The starting design is a helical minibinder of 65 residues, modelled against ATP synthase subunit delta from the Parcubacteria group. Its second and third helices lie across a largely hydrophobic surface of target strands, loops and helices, with salt bridges around the edge. All structures and binding effects described here are computed, and none is measured.

Target sequence: MQEQQETSNAVNELLETIEKMLEHMRTKEERDEVSFAIESALNGAYTLKGVKTEDILRMHMPYRFFRFLEEMTGRGVPEKKSDNWGQFLQDLKKKLGAMEVLKIDLAVEPNEELINQMHSWIHRELGGGIILDIHSDKTILGGIRIVYRGRYGNLTLKDRILKVMNREKQKILEEIGYK

Starting design: MTEKELLELLEKFAPEEGFDRELLRMFFQASLPAIEEFGDEMTPEELVEEIIEMAREFKEFIKEK

Here is the predicted structure of the unmutated complex.
Amino acid sequence: MQEQQETSNAVNELLETIEKMLEHMRTKEERDEVSFAIESALNGAYTLKGVKTEDILRMHMPYRFFRFLEEMTGRGVPEKKSDNWGQFLQDLKKKLGAMEVLKIDLAVEPNEELINQMHSWIHRELGGGIILDIHSDKTILGGIRIVYRGRYGNLTLKDRILKVMNREKQKILEEIGYK
Amino acid sequence: MTEKELLELLEKFAPEEGFDRELLRMFFQASLPAIEEFGDEMTPEELVEEIIEMAREFKEFIKEK
Repeated sequence: MQEQQETSNAVNELLETIEKMLEHMRTKEERDEVSFAIESALNGAYTLKGVKTEDILRMHMPYRFFRFLEEMTGRGVPEKKSDNWGQFLQDLKKKLGAMEVLKIDLAVEPNEELINQMHSWIHRELGGGIILDIHSDKTILGGIRIVYRGRYGNLTLKDRILKVMNREKQKILEEIGYK
Repeated sequence: MTEKELLELLEKFAPEEGFDRELLRMFFQASLPAIEEFGDEMTPEELVEEIIEMAREFKEFIKEK
């Protein structure tokens, strides 16, 4: 009875930690960095005797995400047994691999504010589990190109401005009799 | 044409278009290079209308079944 309740509390702490990490994950690059750290820790458990899993994670994982693991271990989870790290990391890896990617090309270099704004908007409108793959492409002059769920969208301002200019040119040509 | 003036027009028209303010600001920021290069070819109102339309099309694209 006591042993099963303590195990259930530990499972809840692990699940809460995964959820917090996923909620803070904004981009494909962040996901890939965390996934690399996980792979390094899983691989190191078999090849690097005497090295703690947490220390390998600390070495490779951005602190933005590692802090959640640090908080978890500070609360005593997982307890002294390192076996819980292996299953936890596999579960986290599976959740990360299930995240959906929304690819966006921008005319400007994305900064932290823009990334946060886009991720917050996507999270509010579509829910969790979607991360951004954002790139700067200087060949577009404004707006975005987007790929999502195999669909392509070209929402660039340049094309819209050119449409307006062509309509005005065609209108002028018709008024003066050119065809 | 100043950034402040365009943002004021953007906010003026946003409620009438059923627009998400954060999304509109995102598209404005992403469009600054084009506005600087081509802004004199269009009135401020025309630029704001196109930015609003881009944001609407993006929202429809994202939510398409």

Residues numbered above 100 belong to the target, and the rest to the binder. Each mutant is built on and compared with the best design so far, the incumbent, whose sequence carries forward until it is replaced.

Our model estimates that Glu50 to Gln with Glu64 to Ala leaves binding about the same. Gln50, in helix 3, still rests against Arg160 but cannot form the salt bridge. Near the C-terminus, Ala64 trades a salt bridge with Arg151 for a backbone hydrogen bond. Neither charge pair appears essential.

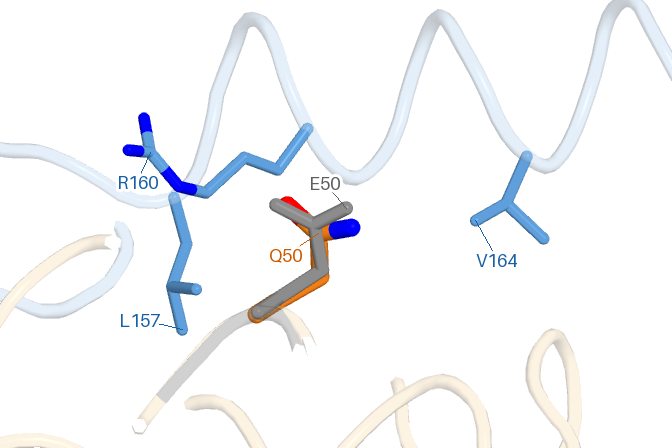
Glu50 to Gln beside Leu157, Arg160 and Val164, with the old side chain gray, the new one orange and target residues blue. Only one of the repeated predictions is pictured each time, with dashes for its possible hydrogen bonds; the text follows the consensus of the predictions, so the two can differ.

In this binder, combining Ile35 to Val, Glu50 to Ile, Glu57 to Leu and Glu64 to Lys is predicted to make little difference to binding. Salt bridges to Arg160 and Arg151 disappear, as does the light touch of residue 35 on Leu157. Ile50 now leans on Leu157, a hydrophobic contact that may offset the losses.

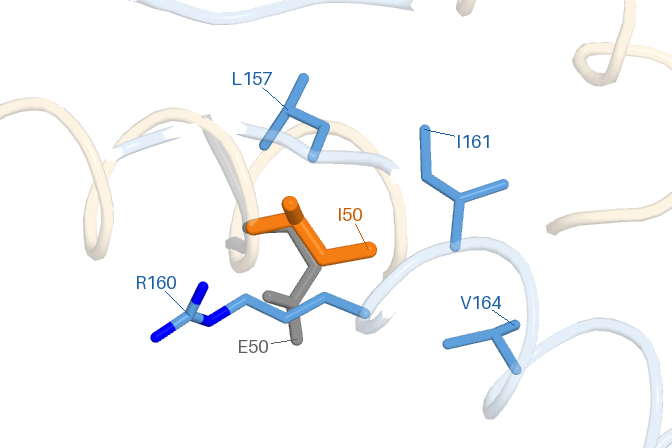
Glu50 to Ile, with the target's Leu157, Arg160, Ile161 and Val164.

Engineered into the incumbent, Asp20 to Glu, Leu47 to Thr, Glu53 to Ile and Phe61 to Tyr are expected to loosen binding. Asp20, in the loop before helix 2, hydrogen-bonds to Trp121 and pairs with Arg124, while the longer Glu holds neither. Thr47 stays off the target, Ile53 meets Arg160, and Tyr61 adds hydrogen bonds to the target's backbone. Helix 2, however, loses its backbone bonds to Gly143 and Leu141. No single substitution can be blamed.

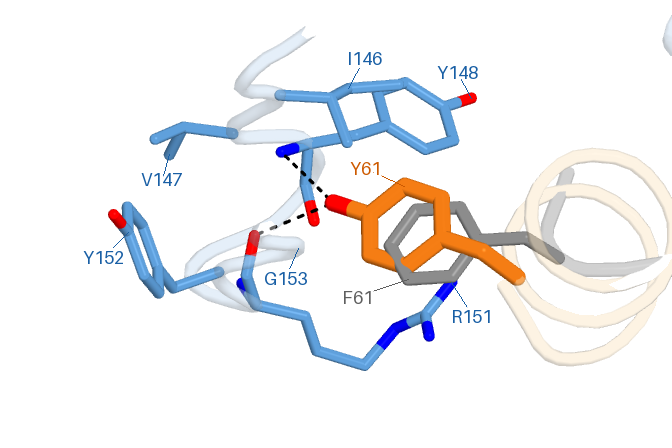
Phe61 to Tyr among the target's Ile146, Tyr148, Arg151 and Tyr152.

Our model estimates that Ala30 to Phe boosts binding. In helix 2, Ala30 reaches only Gly143. The ring keeps the backbone hydrogen bond to that glycine and extends to Leu106, Leu114, Met118 and Ile144. It probably fills a hydrophobic pocket that a methyl group leaves empty, outweighing Ser31's lost hydrogen bond to Gly143. This mutant becomes the incumbent.

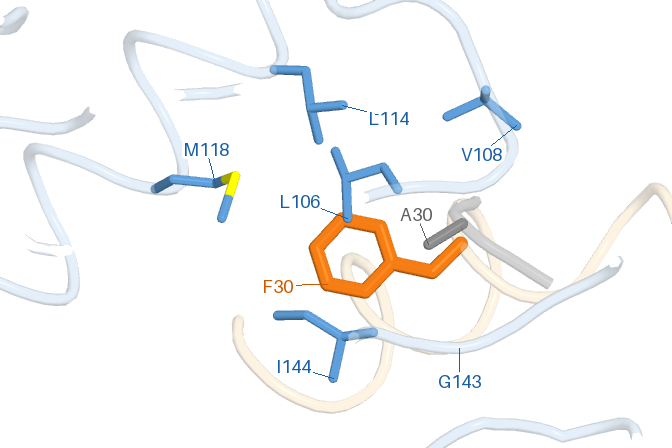
Ala30 to Phe, with the target's Leu106, Leu114, Met118, Gly143 and Ile144.

In this binder, Ser31 to Asn with Glu57 to Arg is predicted to improve binding. Ser31 only brushes the target's glycine loop, whereas Asn31 sits against Gly142 and hydrogen-bonds to the backbone of Gly143. In helix 3, Arg57 gives up the salt bridge with Arg160, stays on Leu155 and bonds to the backbone of Asn154. Both side chains can donate hydrogen bonds to exposed carbonyls, which may explain the gain. Both carry forward.

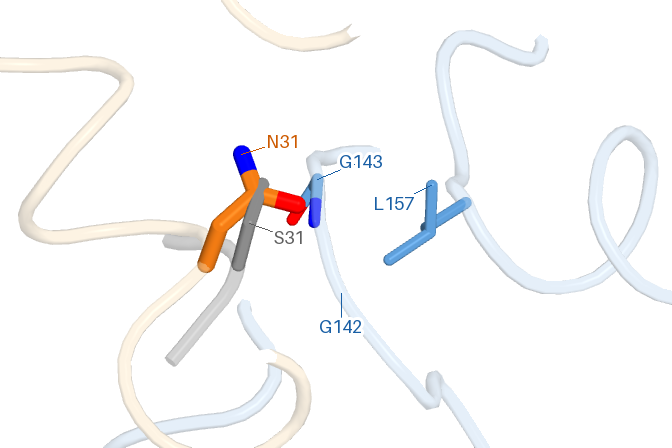
Ser31 to Asn near the target's Gly142, Gly143 and Leu157.

Introduced into the incumbent, Ala34 to Gln is expected to weaken binding. Ala34, in helix 2, lies just within reach of Leu141, Gly142 and Leu157. Gln presses more fully on the first two, but Phe30 loses its backbone bond to Gly143 and Gln29 leaves Leu114. The larger side chain may prop the helix away from the target.

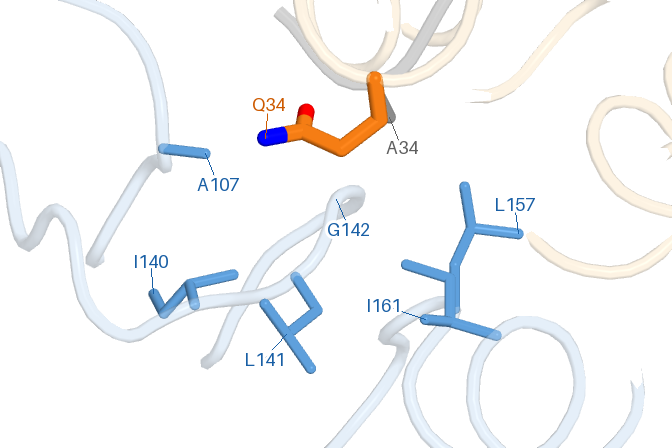
Ala34 to Gln beside the target's Leu141, Gly142 and Leu157.

Our model estimates that Leu23 to Phe, Phe27 to Asp, Phe30 to Trp and Glu64 to Gln together diminish binding sharply. Phe23 remains on Trp121, and Gln64 hydrogen-bonds to Arg151. Asp27 abandons Ile144, while Trp30 occupies the pocket but loses Gly143. A carboxylate facing a hydrophobic strand and an oversized ring are both plausible causes.

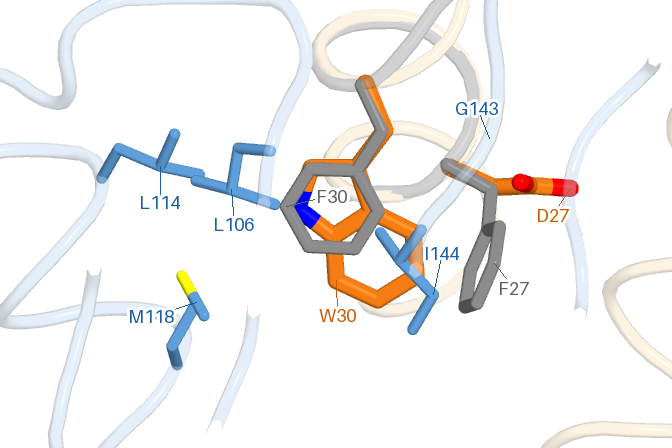
Phe30 to Trp and Phe27 to Asp, with the target's Leu106, Leu114, Met118, Gly143 and Ile144.

In this binder, Pro33 to Asn has no clear predicted effect on binding. Pro33, in helix 2, rests on Ala107 and Val108 of a target loop. Asn keeps Val108 and hydrogen-bonds to the backbone of Ala107, apparently an even exchange. Pro33 stays.

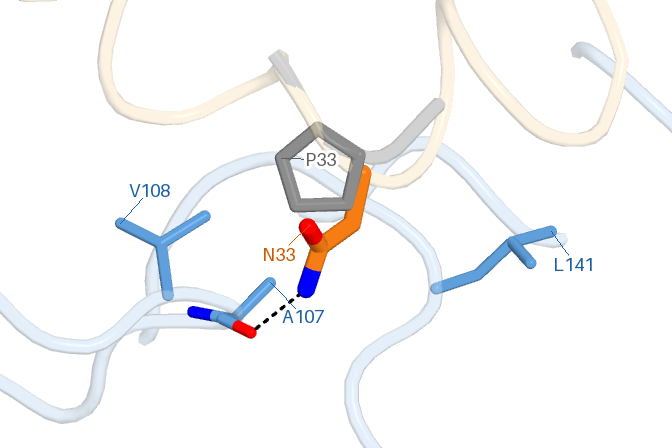
Pro33 to Asn near the target's Ala107, Val108 and Leu141.

Engineered into the incumbent, Glu64 to Gln is expected to preserve binding. The neutral amide still hydrogen-bonds to Arg151, but the salt bridge is gone. Made alone, this substitution suggests that the charge contributes little, as is common near a flexible chain end. The incumbent stands.

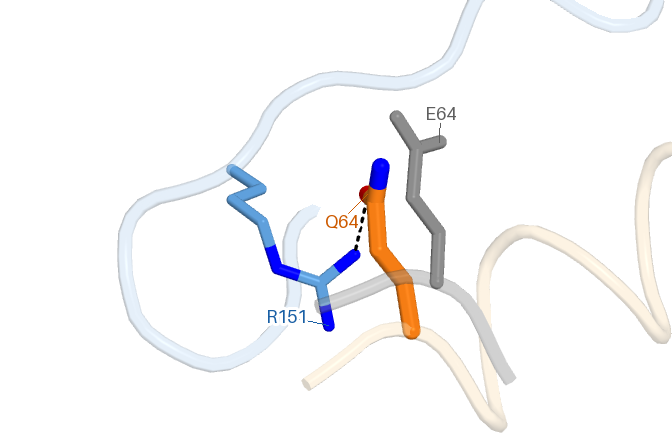
Glu64 to Gln beside the target's Arg151.

Our model estimates that Leu23 to Arg with Phe38 to Tyr diminishes binding. Both substitutions lie in helix 2. Arg23 stays on Trp121 and pairs with Glu125, but brings positive charge close to Arg124, and Asp20 loses its hydrogen bond to Trp121. Tyr38 keeps Ile161 and lets go of Leu141. Added polarity at either hydrophobic contact could be responsible.

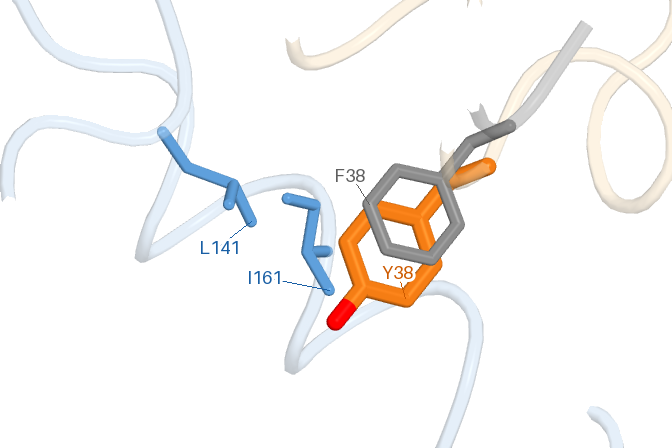
Phe38 to Tyr, with the target's Leu141 and Ile161.

In this binder, Phe27 to Tyr with Phe61 to Tyr is predicted to reduce binding. Tyr27 keeps Ile144 and bonds to the backbone of Leu155. Tyr61, late in helix 3, adds backbone partners at Tyr148 and Arg151 but leaves Tyr152. Meanwhile Met54 and Arg57 lose contacts. The new hydrogen bonds may not repay the cost of stripping water from the hydroxyls and shifting helix 3.

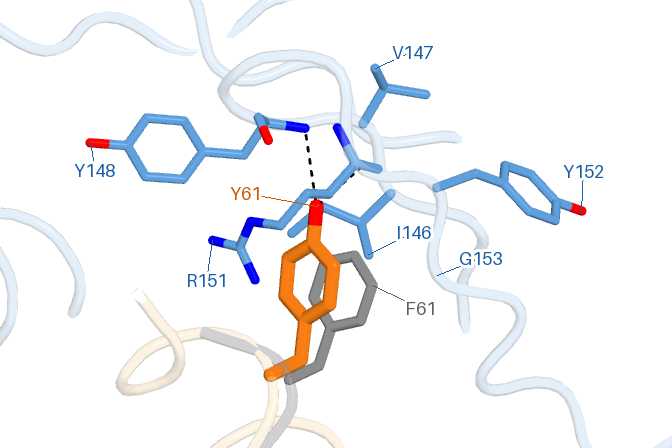
Phe61 to Tyr, with the target's Ile146, Tyr148, Arg151 and Gly153.

Placed in the incumbent, Lys63 to Arg is expected to leave binding much as it is. At the end of helix 3, either side chain forms a salt bridge with Glu125, so the two positive groups appear interchangeable. Lys63 is retained.

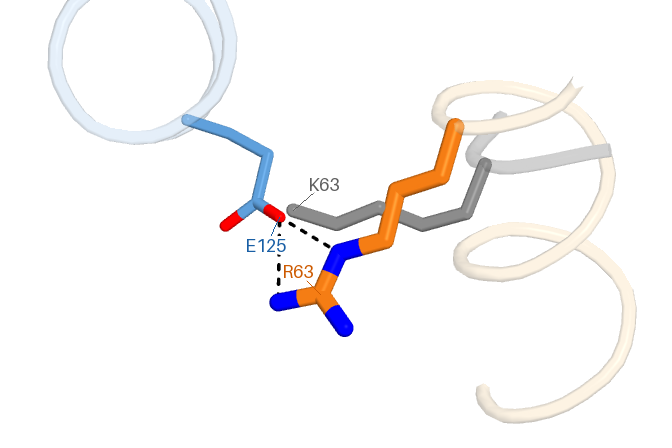
Lys63 to Arg beside the target's Glu125.

Our model estimates that Phe27 to Leu, Gln29 to Asn, Pro33 to Phe and Glu64 to Asp together diminish binding greatly. Leu27 no longer holds Ile144, the shorter Asn29 leaves Leu114, and Phe33 trades Ala107 and Val108 for a glancing contact with Leu141. Asp64 lacks the salt bridge to Arg151. Phe30 also loses Gly143, suggesting that helix 2 is poorly seated.

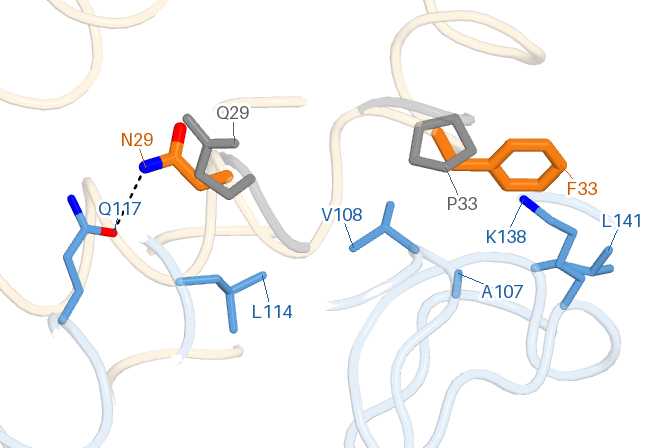
Pro33 to Phe and Gln29 to Asn, with the target's Ala107, Val108, Leu114, Gln117 and Leu141.

In this binder, combining Glu41 to Lys, Met42 to Ile, Glu50 to Asp and Glu64 to Gly is predicted to boost binding. Residues 41 and 42, between helices 2 and 3, make no lasting target contact beforehand. Now Lys41 lies on Val164 with a backbone hydrogen bond to Arg167, and Ile42 meets Arg160. Asp50 keeps the Arg160 salt bridge, and the unchanged Glu46 pairs with both arginines. Gly64 largely releases Arg151. Closer engagement of the Arg160 helix probably explains the gain, and all four carry forward.

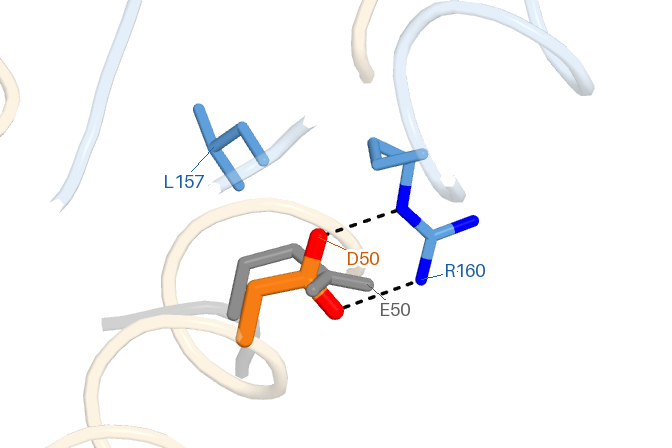
Glu50 to Asp near the target's Leu157 and Arg160.

Engineered into the incumbent, Ile42 to Tyr, Met54 to His, Phe58 to Gln and Phe61 to Ile are expected to loosen binding severely. The mutant cannot be placed reliably on the target, so its contacts are unknown. In the incumbent, Ile42 meets Arg160, Met54 covers Thr156 and Leu157, Phe58 spans Trp121, Ile144, Ile146 and Leu155, and Phe61 lies over Ile146 and Tyr152. Making this face of helix 3 more polar and less aromatic probably removes its hydrophobic hold.

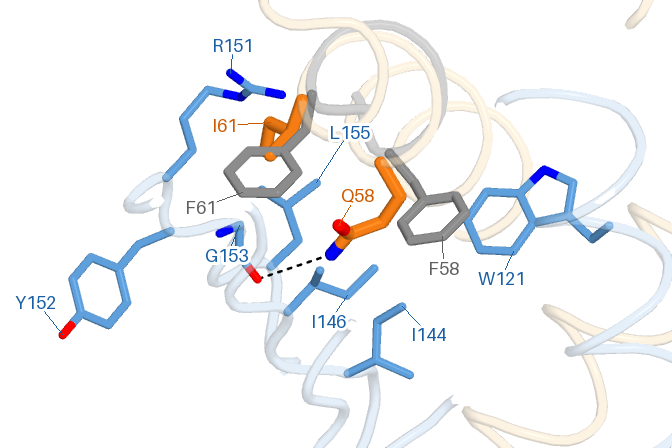
Phe58 to Gln and Phe61 to Ile, with the target's Trp121, Ile144, Ile146, Tyr152 and Leu155.

Our model estimates that Phe30 to Lys with Phe58 to Leu diminishes binding drastically. Again, no dependable bound arrangement emerges. Lys would put a charge into the pocket by Leu106 and Met118, and Leu would offer less surface between Trp121 and Leu155. Either could account for the loss.

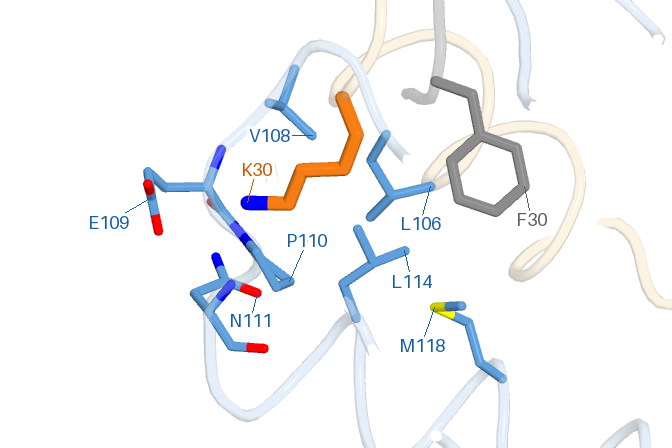
Phe30 to Lys, overlaid on the earlier design's pose, with the target's Leu106, Val108, Leu114 and Met118.

In this binder, Arg21 to Glu, Leu47 to Phe, Val48 to Ala and Ile62 to Val are together predicted to strengthen binding. Residues 21 and 48 are away from the target before and after. In helix 3, Phe47 settles on Leu157, which Leu47 only skims. Val62 keeps Trp121 and Leu126 and exchanges Leu102 for Tyr148, while Lys59 gains a salt bridge with Glu125. A better fit at both ends of the helix is plausible, though no substitution is isolated. This mutant becomes the incumbent.

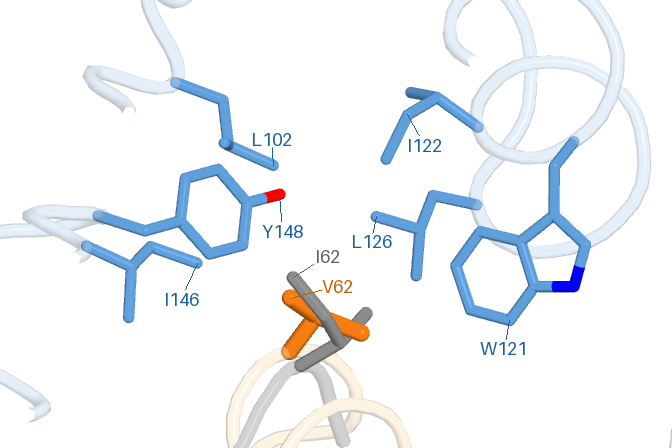
Ile62 to Val among the target's Leu102, Trp121, Leu126 and Tyr148.

Introduced into the incumbent, Phe30 to Leu is expected to loosen binding. Leu reaches Leu106 and Leu114 but loses Met118, Ile144 and the backbone bond to Gly143. Nearby, Gln29 and Pro33 also shed contacts. Hydrophobicity alone seems insufficient for this pocket, which the broader ring fills better. Phe30 stays.

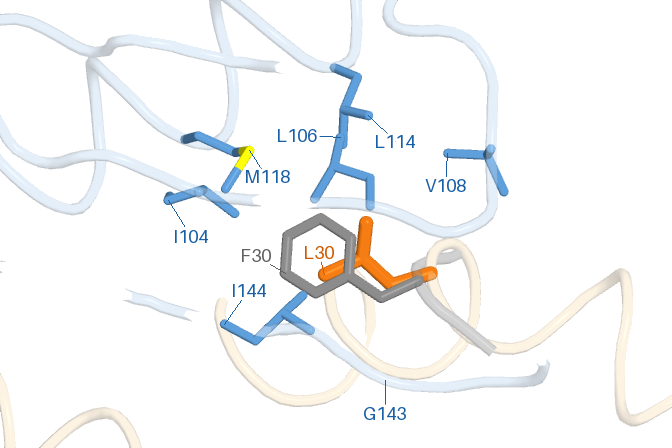
Phe30 to Leu, with the target's Leu106, Leu114, Met118, Gly143 and Ile144.

The best design overall is the incumbent carrying Glu21, Phe30, Asn31, Lys41, Ile42, Phe47, Ala48, Asp50, Arg57, Val62 and Gly64. Its interface is modelled with confidence, and it is predicted to bind far better than the starting design.

Final design: MTEKELLELLEKFAPEEGFDEELLRMFFQFNLPAIEEFGDKITPEEFAEDIIEMARRFKEFVKGK

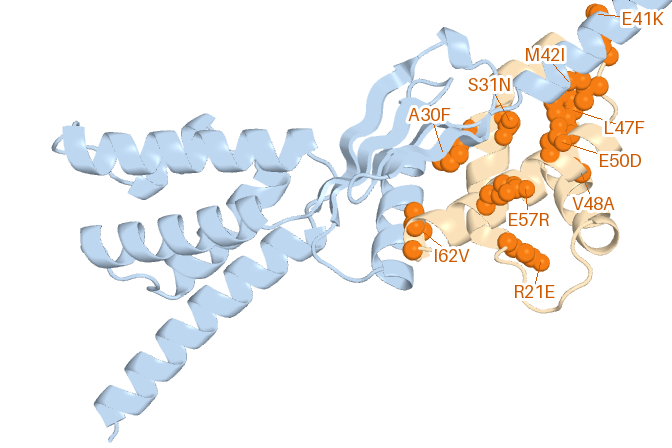
The whole final complex, with the target pale blue, the binder pale orange and side chains that differ from the start as orange spheres.

Against this target, the predictions favor a hydrophobic center built on phenylalanines. The clearest case is Phe30 in the pocket of Leu106, Leu114, Met118 and Ile144, where both Ala and Leu do less well. Phe27, Met54, Phe58 and Phe61 cover the neighboring strands, while Leu23 and Phe38 rest on Trp121 and Ile161. Every mutant altering these six is predicted to bind more weakly, although each carries several substitutions. Beside the glycine loop, the predictions favor a small residue at 34 and, less certainly, a hydrogen-bond donor at 31.

At the edges, the favored design places hydrophobic side chains at 42, 47 and 62, acids facing Arg124, Arg160 and Arg167, and basic residues facing Glu125. Positions 50 and 64 tolerate varied chemistry, 33 accepts Pro or Asn, and 63 accepts Lys or Arg. The predictions argue against charges or hydroxyls in the hydrophobic center, against shrinking its rings, and against bulk that disturbs helix 2's backbone hydrogen bond to Gly143.